# Interface replacements in a minibinder against a DUF4160 domain-containing protein

The target is a bacterial DUF4160 domain-containing protein.

Target sequence: MPTVLRLGEFRFFFYAGDRDEPQHVHVERGGKVAKVWLQPVRLQRSGGFNRAEIVRIQRMVADHQDRLLEAWNEYFHGGD

Starting binder: PNLSGLSPKERKKAEMQMRLFALFFRMFEKFVELDANDDSEQDQEWFMEIQAMFSRLLDLAREDEKKYHRELRKFKARYREIIRAVRARQ

Predicted complex (target, then binder):
């Protein structure tokens, strides 16, 4: 599971098996894992984060959307 | 977002999205602040409703500017109703 980005205690990563899904990122902190679509940025699963944390997560994903999309394409399609 | 190198049409869409996200985060942060001690099913439903309306507006910002502005007015009105209901519970 490659780490794509770290912002404070939040780790942004992909699962290797997700190649055929719409572009998204998993966001982890302290054992909680949210799932967020990237095109457009939409929460898919809160993963145990509370509402304030979810708002913060959505802000972070939106602020870094372009980098996360580039990383997705490189990870899943860069070797093709 | 990087606006250099965008066509005028692309720049307009990017600016609309930035404004929409700014509005959305102000609204969400206010909603969460007001509901901080409430685990009610109603508050979760309202939270998800605001998420769904925002998601729809993101699509419209790319697809149909006239409909976007119309639906944005409806979203703001609905958000005010939700906030009023949260405050009335106090």
């Amino acid at each position: 599971m490659p780490t794509v980005l770290r912002l404070g205690e939040f780790r942004f990563f992909f699962y290797a098996g997700d190649r055929d899904e719409p572009q998204h990122v998993h966001v982890e902190r302290g054992g909680k894992v949210a799932k967020v679509w990237l095109q457009p940025v939409r929460l898919q699963r809160s993963g145990g984060f509370n509402r304030a944390e979810i708002v913060r997560i959505q802000r972070m994903v939106a602020d870094h959307q372009d980098r996360l999309l580039e990383a997705w394409n490189e990870y899943f399609h860069g070797g093709d | 977002p990087n606006l250099s190198g965008l066509s005028p049409k692309e720049r307009k869409k990017a600016e609309m999205q930035m404004r929409l996200f700014a509005l959305f985060f102000r609204m969400f942060e206010k909603f969460v602040e007001l509901d901080a001690n409430d685990d009610s099913e109603q508050d979760q439903e309202w939270f998800m409703e605001i998420q769904a309306m925002f998601s729809r507006l993101l699509d419209l910002a790319r697809e149909d500017e006239k409909k976007y502005h119309r639906e944005l007015r409806k979203f703001k009105a609905r958000y005010r109703e939700i906030i009023r209901a949260v405050r009335a519970r106090q």

All structures and binding outcomes here are computed predictions, not measurements.

## Polar contacts on the two binder helices

The first step, Glu29Trp, replaces a helix 1 glutamate that forms a salt bridge with target Arg59. The replacement likely disfavors complex formation. No reliable bound arrangement emerges, plausibly because the bulky, neutral indole cannot supply the lost charge pairing.

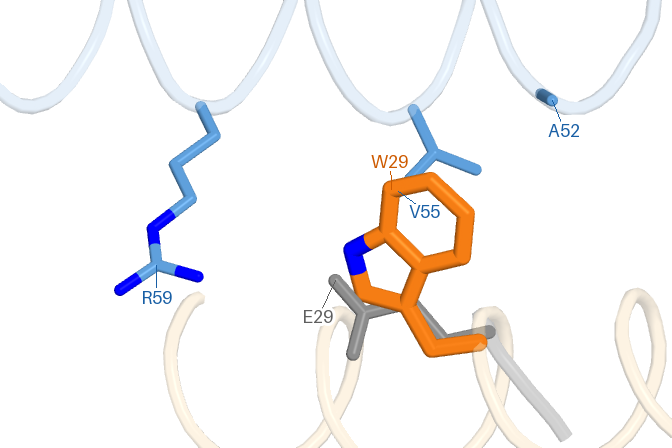
Glu29Trp, with the old side chain in gray, the new one in orange, and target Ala52, Val55 and Arg59 in blue. Dashes in these pictures mark polar contacts in a single prediction; the text counts only contacts that most of the models share.

Ser55Glu changes a helix 2 serine that hydrogen-bonds to target Arg42. For this variant, predicted affinity relative to the running best falls. The binder's placement becomes uncertain. Although glutamate complements arginine in charge, it may be too long for a space that suits serine.

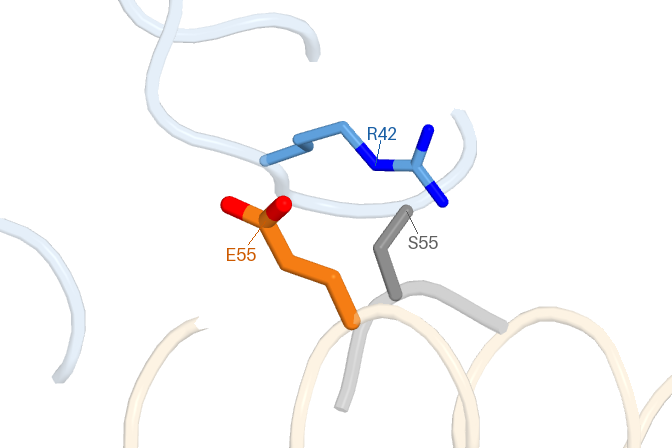
Ser55Glu beside target Arg42.

The next step combines Phe28Trp, at a helix 1 position resting on target Val55, with Gln51Glu, at a helix 2 position hydrogen-bonded to target Gln58. The computed call for the pair is worse, with no well-defined complex. The larger ring may crowd the interface, or the new charge may be poorly accommodated, but the two effects cannot be separated.

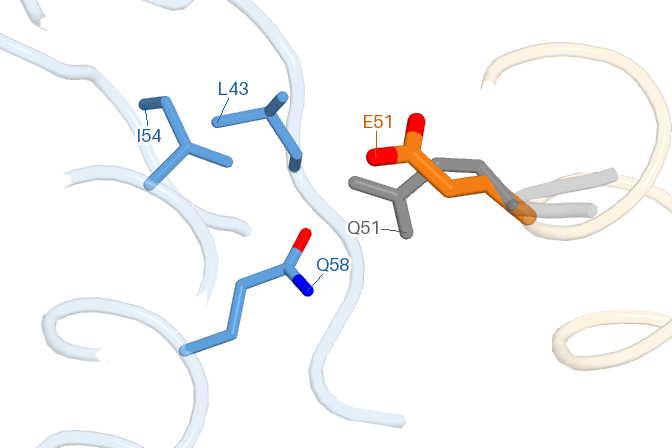
Gln51Glu near target Leu43, Ile54 and Gln58, with the variant laid onto the earlier design's pose.

Asp59Trp replaces the helix 2 aspartate that forms a salt bridge with target Arg42. Taken on its own, it appears to disfavor binding in the model. The variant does not dock convincingly, which suggests that a large ring is a poor substitute for this ion pair.

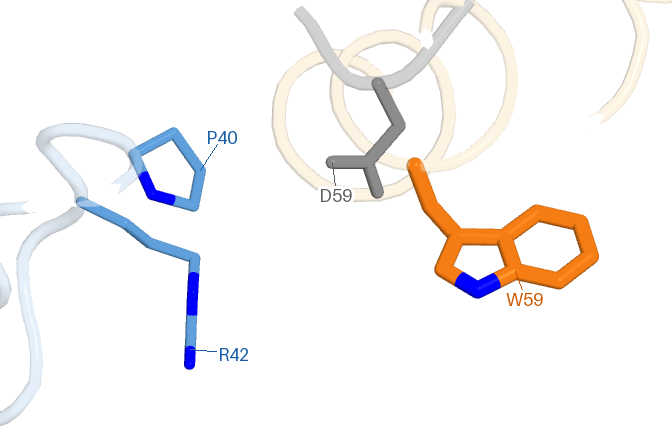
Asp59Trp with target Pro40 and Arg42.

## Around target Arg51 and Arg42

Phe31Gly removes a helix 1 ring that has no consistent contact with the target. With this modification, the binder's expected affinity falls. The bound geometry is unresolved, and no lost contact accounts for the result. Glycine may destabilize the helix or leave a gap in the binder's own packing.

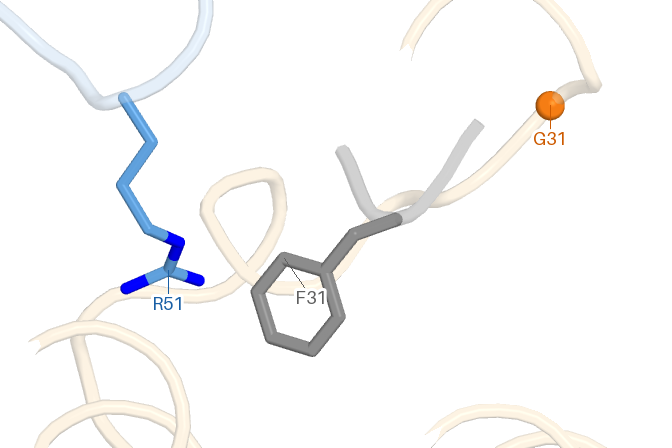
Phe31Gly near target Arg51, with the variant superimposed on the earlier design's pose.

Asp38Leu alters the loop between the binder's helices, where Asp38 has a backbone hydrogen bond with target Arg51. It likely disfavors complex formation. No dependable pose is found. Aspartate often stabilizes turns, so leucine may change the loop shape on which that bond depends.

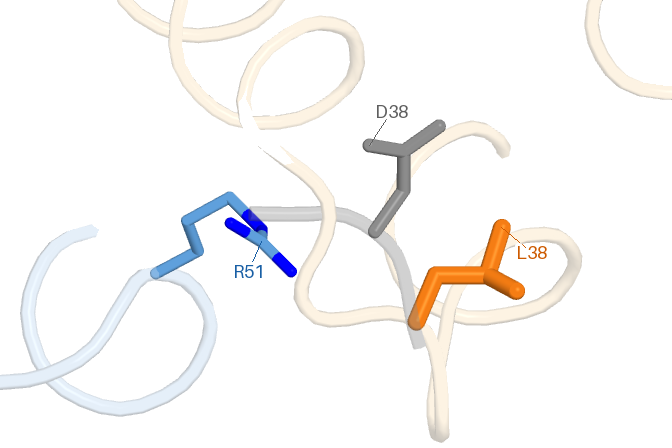
Asp38Leu beside target Arg51.

Asp59Tyr returns to the binder's salt bridge with target Arg42. Predicted affinity relative to the running best falls. As with tryptophan, the complex is poorly defined, and the two results together point to a need for the small, negatively charged side chain.

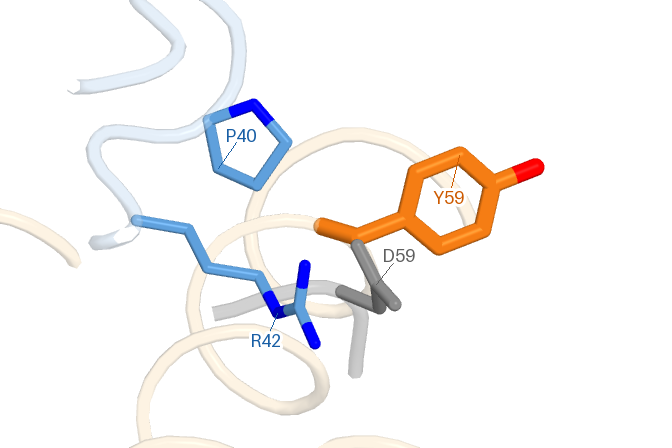
Asp59Tyr with target Pro40 and Arg42.

## Nonpolar side chains along the helices

Phe21Ile replaces a helix 1 ring that lies against target Val41. The computed call is worse, and the model cannot place the binder with confidence. Isoleucine branches next to the backbone, a shape that may suit both the helix and this contact poorly.

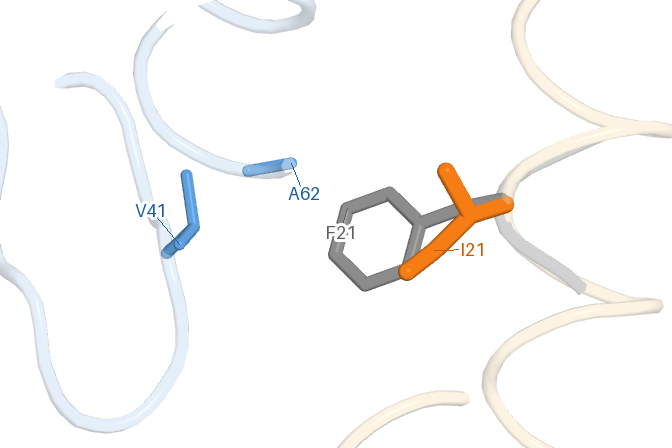
Phe21Ile near target Val41 and Ala62, with the variant overlaid on the earlier design's pose.

Phe25Val, one turn along, shortens a side chain that covers target Gln58, Arg59 and Ala62. On its own, it is predicted to disfavor binding. No clear binding mode remains. Valine is probably too short to span this surface, and it is also a weak helix former.

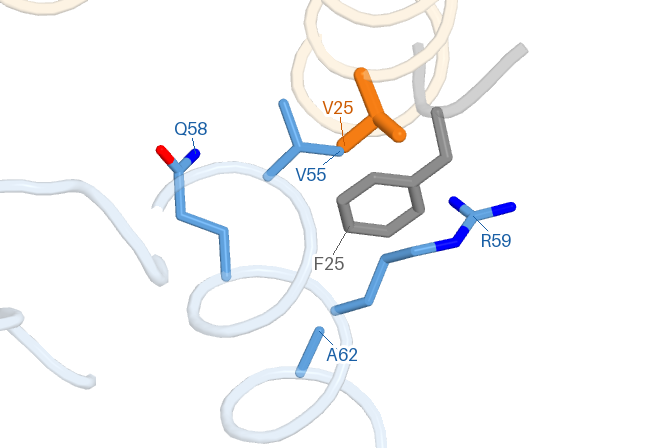
Phe25Val with target Val55, Gln58, Arg59 and Ala62.

Phe31Trp enlarges the helix 1 ring that lacks a regular partner on the target. With this change, modelled affinity holds steady, and the replacement is not kept. Trp31 only grazes target Arg51, which gains a salt bridge from binder Asp43 but loses its hydrogen bonds with binder Asp38 and Gln44. These shifts may cancel, while either ring could give the binder support that glycine cannot.

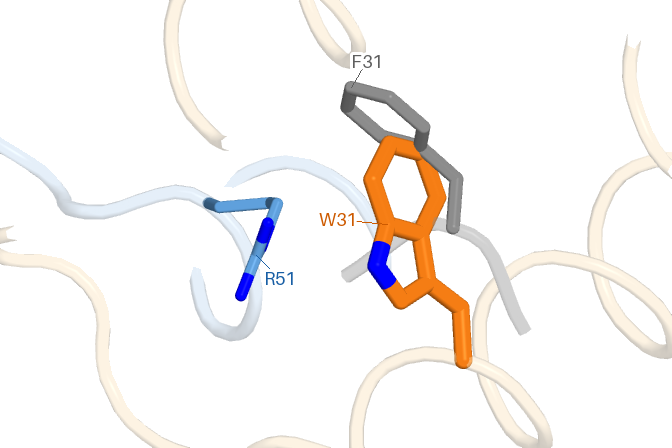
Phe31Trp beside target Arg51.

Leu58Ala trims a helix 2 leucine that sits against target Pro40. It likely disfavors complex formation. The docking becomes unreliable, presumably because a methyl group cannot reach far enough to cover the proline ring.

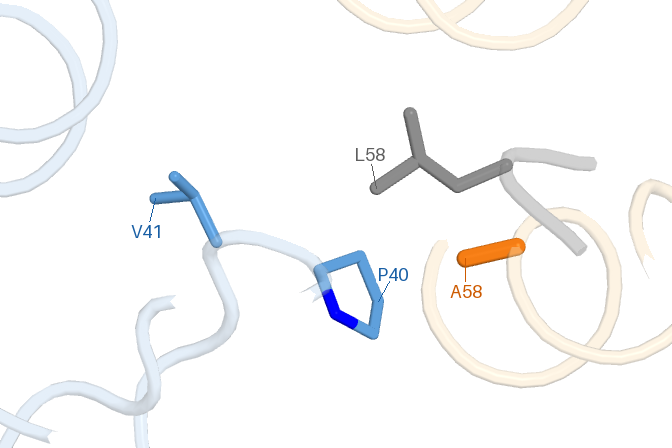
Leu58Ala with target Pro40 and Val41.

## Facing target Arg51 and the Pro40–Val41 loop

Asp43Val changes a helix 2 residue in only glancing contact with target Arg51. Predicted affinity rises relative to the running best, until now the starting design, and Val43 is carried forward. Valine also just brushes that arginine, so the contacts do not explain the gain. Removing a charge from a very acidic stretch of the binder may ease internal repulsion.

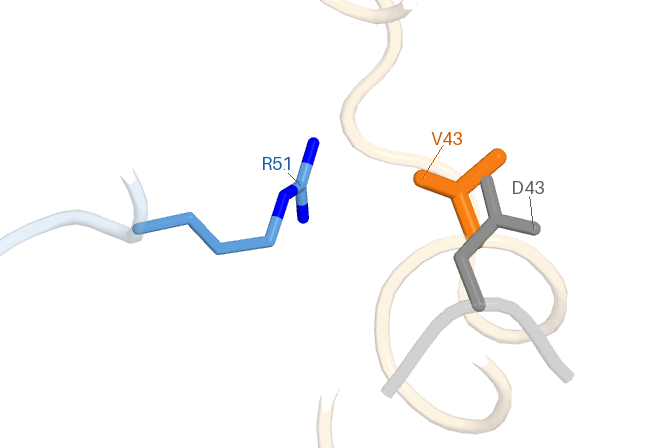
Asp43Val beside target Arg51.

Phe54Tyr adds a hydroxyl to a helix 2 ring with no persistent target contact. The computed call is better, and Tyr54 joins the running best. It hydrogen-bonds to the backbone of target Val41. Elsewhere, binder Gln17 meets target Pro40 and binder Phe25 loses touch with target Ala62. The hydroxyl probably anchors the target loop while the ring keeps its place in the binder.

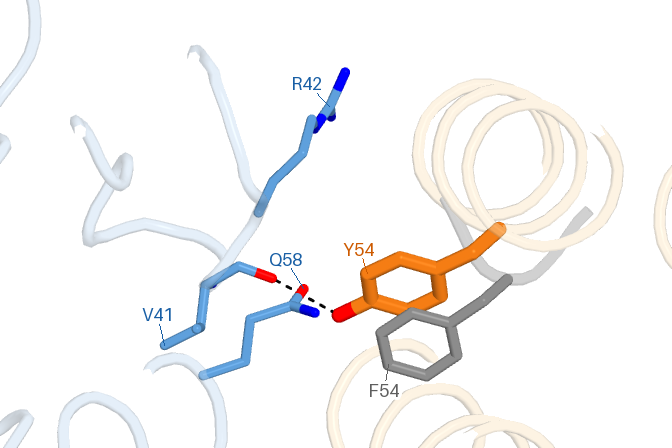
Phe54Tyr with target Val41, Arg42 and Gln58.

Phe21Leu replaces the helix 1 ring that now touches target Val41 and Ala62. Taken alone, it appears to favor binding in the model and is retained. Leu21 keeps both contacts, while binder Phe25 regains target Ala62 and binder Glu29 reaches target Val55. Leucine branches farther from the backbone than isoleucine and may fit more snugly than either it or the ring, although isoleucine is tested only in the starting design.

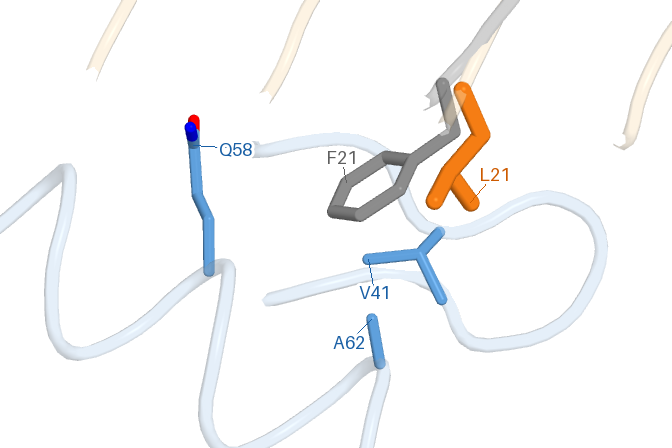
Phe21Leu with target Val41, Gln58 and Ala62.

Gln44Glu puts a charge on a helix 2 residue that both hydrogen-bonds to and leans on target Arg51. The modified binder's expected affinity holds steady, so Gln44 stays. Glu44 forms a salt bridge with the arginine, but binder Leu21 loses target Val41. The ion pair may be worth little more than the contacts it displaces.

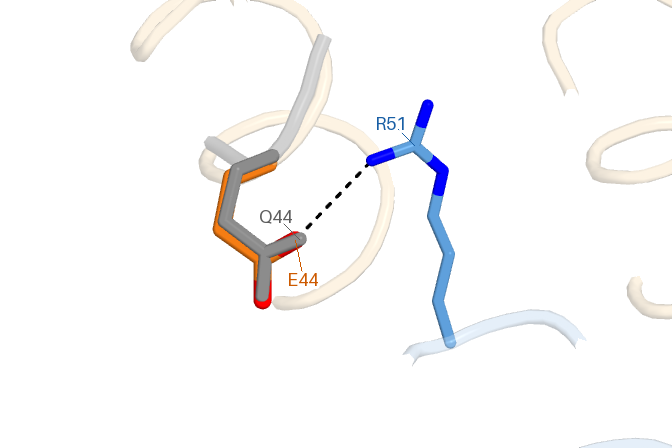
Gln44Glu beside target Arg51.

## Along the target helix from Arg51 to Ala62

Phe28Met exchanges the helix 1 ring on target Val55 for a flexible, unbranched chain. It likely favors complex formation and enters the running best. Met28 keeps that contact, and binder Phe24 and Gln51 settle against target Gln58 and Leu43, respectively. Binder Leu21 loses target Val41, and binder Glu29 and Val32 leave target Val55. Methionine may adapt to this surface more readily than a rigid ring.

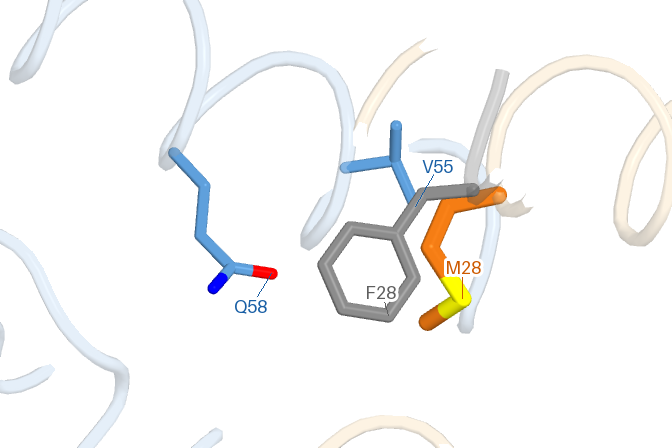
Phe28Met with target Val55 and Gln58.

Phe24Tyr adds a hydroxyl to the helix 1 ring now lying on target Gln58. Predicted affinity stays level with the running best, which keeps Phe24. Tyr24 preserves the packing and hydrogen-bonds to the same glutamine, but binder Gln51 loses its own bond there and its contact with target Leu43. One hydrogen bond seems simply to be traded for another.

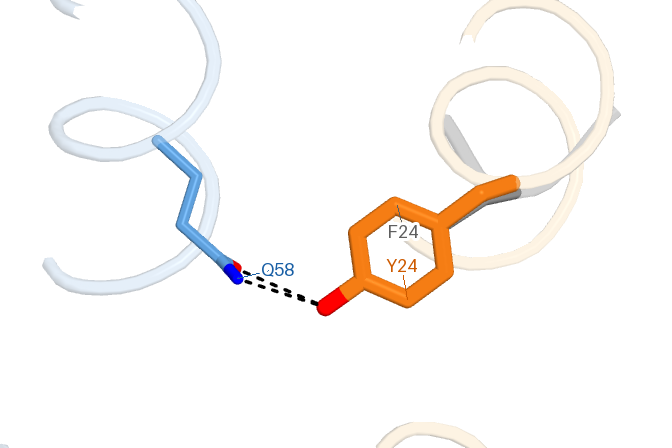
Phe24Tyr beside target Gln58.

Phe25Leu and Phe47Tyr come in one step. On helix 1, Phe25 covers target Gln58, Arg59 and Ala62, and on helix 2, Phe47 touches target Arg51, Ile54 and Val55. The computed call is better, and both are carried forward. Leu25 retains target Gln58 and Arg59, and Tyr47 only target Arg51. Binder Gln17, Leu21 and Val32 pick up target Pro40, Val41 and Val55, respectively, while binder Gln44 and Gln51 cease packing against target Arg51 and Leu43. Leucine, longer than valine, may fill its site while letting its neighbors approach, but neither replacement can be credited alone.

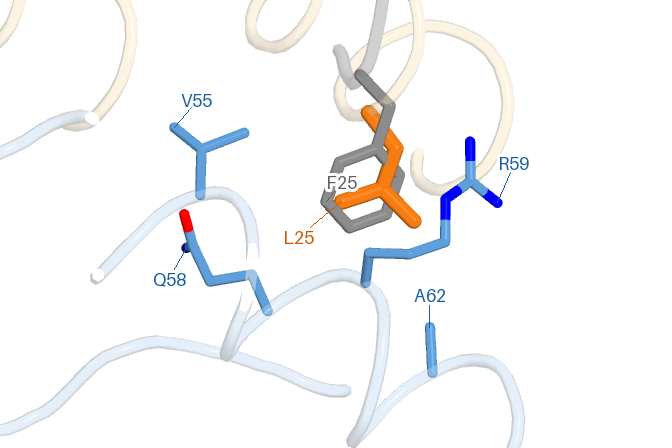
Phe25Leu with target Val55, Gln58, Arg59 and Ala62.

Val32Trp enlarges a helix 1 residue nestled among target Arg51, Ala52 and Val55. By itself, it appears binding-neutral in the prediction, and Val32 stays. Trp32 contacts only target Ala52, and binder Val43 loses the packing it has by now against target Arg51. The broad indole may just compensate for the contacts given up.

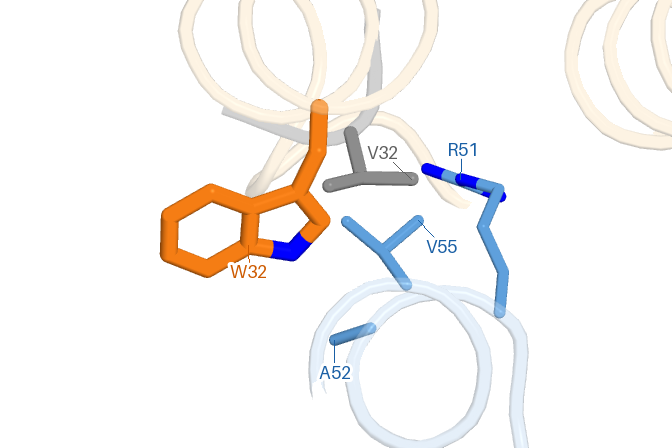
Val32Trp with target Arg51, Ala52 and Val55.

## The whole interface

The overall best design carries Phe21Leu, Phe25Leu, Phe28Met, Asp43Val, Phe47Tyr and Phe54Tyr. It is predicted to bind far better than the starting design, and its interface is modelled with confidence.

Final binder: PNLSGLSPKERKKAEMQMRLLALFLRMMEKFVELDANDDSEQVQEWYMEIQAMYSRLLDLAREDEKKYHRELRKFKARYREIIRAVRARQ

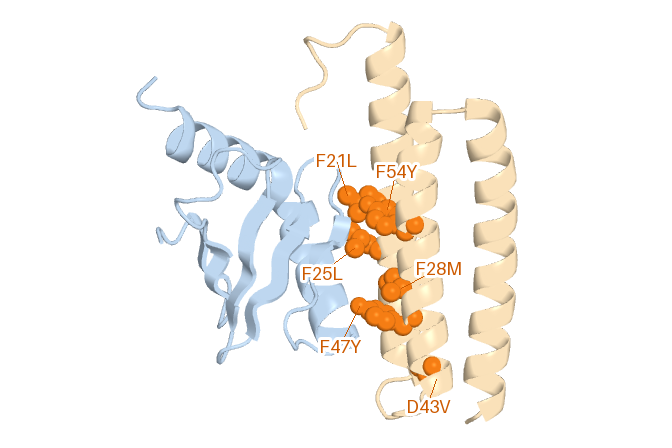
The final complex, with the target in pale blue, the binder in pale orange, and side chains that differ from the start as orange spheres.

The predictions favor a nonpolar face on binder helix 1, built largely from aliphatic side chains. Leu21 lies on target Val41 and Ala62, Phe24 and Leu25 on target Gln58, and Met28 and Val32 on target Val55. On helix 2, they favor Leu58 over target Pro40, Tyr54 bonded to the backbone of target Val41, and valine over aspartate at position 43. Binder Tyr47, against target Arg51, is supported only together with Leu25.

Around this face, the predictions favor keeping polar partners for the target's arginines: binder Glu29 for target Arg59, binder Ser55 and Asp59 for target Arg42, and binder Asp35, Asp38 and Gln44 for target Arg51. Binder Gln51 adds a hydrogen bond to target Gln58.

In the binder, they argue against aromatic rings in place of the acids at 29 and 59, glutamate at 55, leucine at 38, glycine at 31, alanine at 58, and the beta-branched residues tried at 21 and 25. Extra bulk at 31 or 32, or a new polar bond that merely displaces an existing one, brings no predicted gain.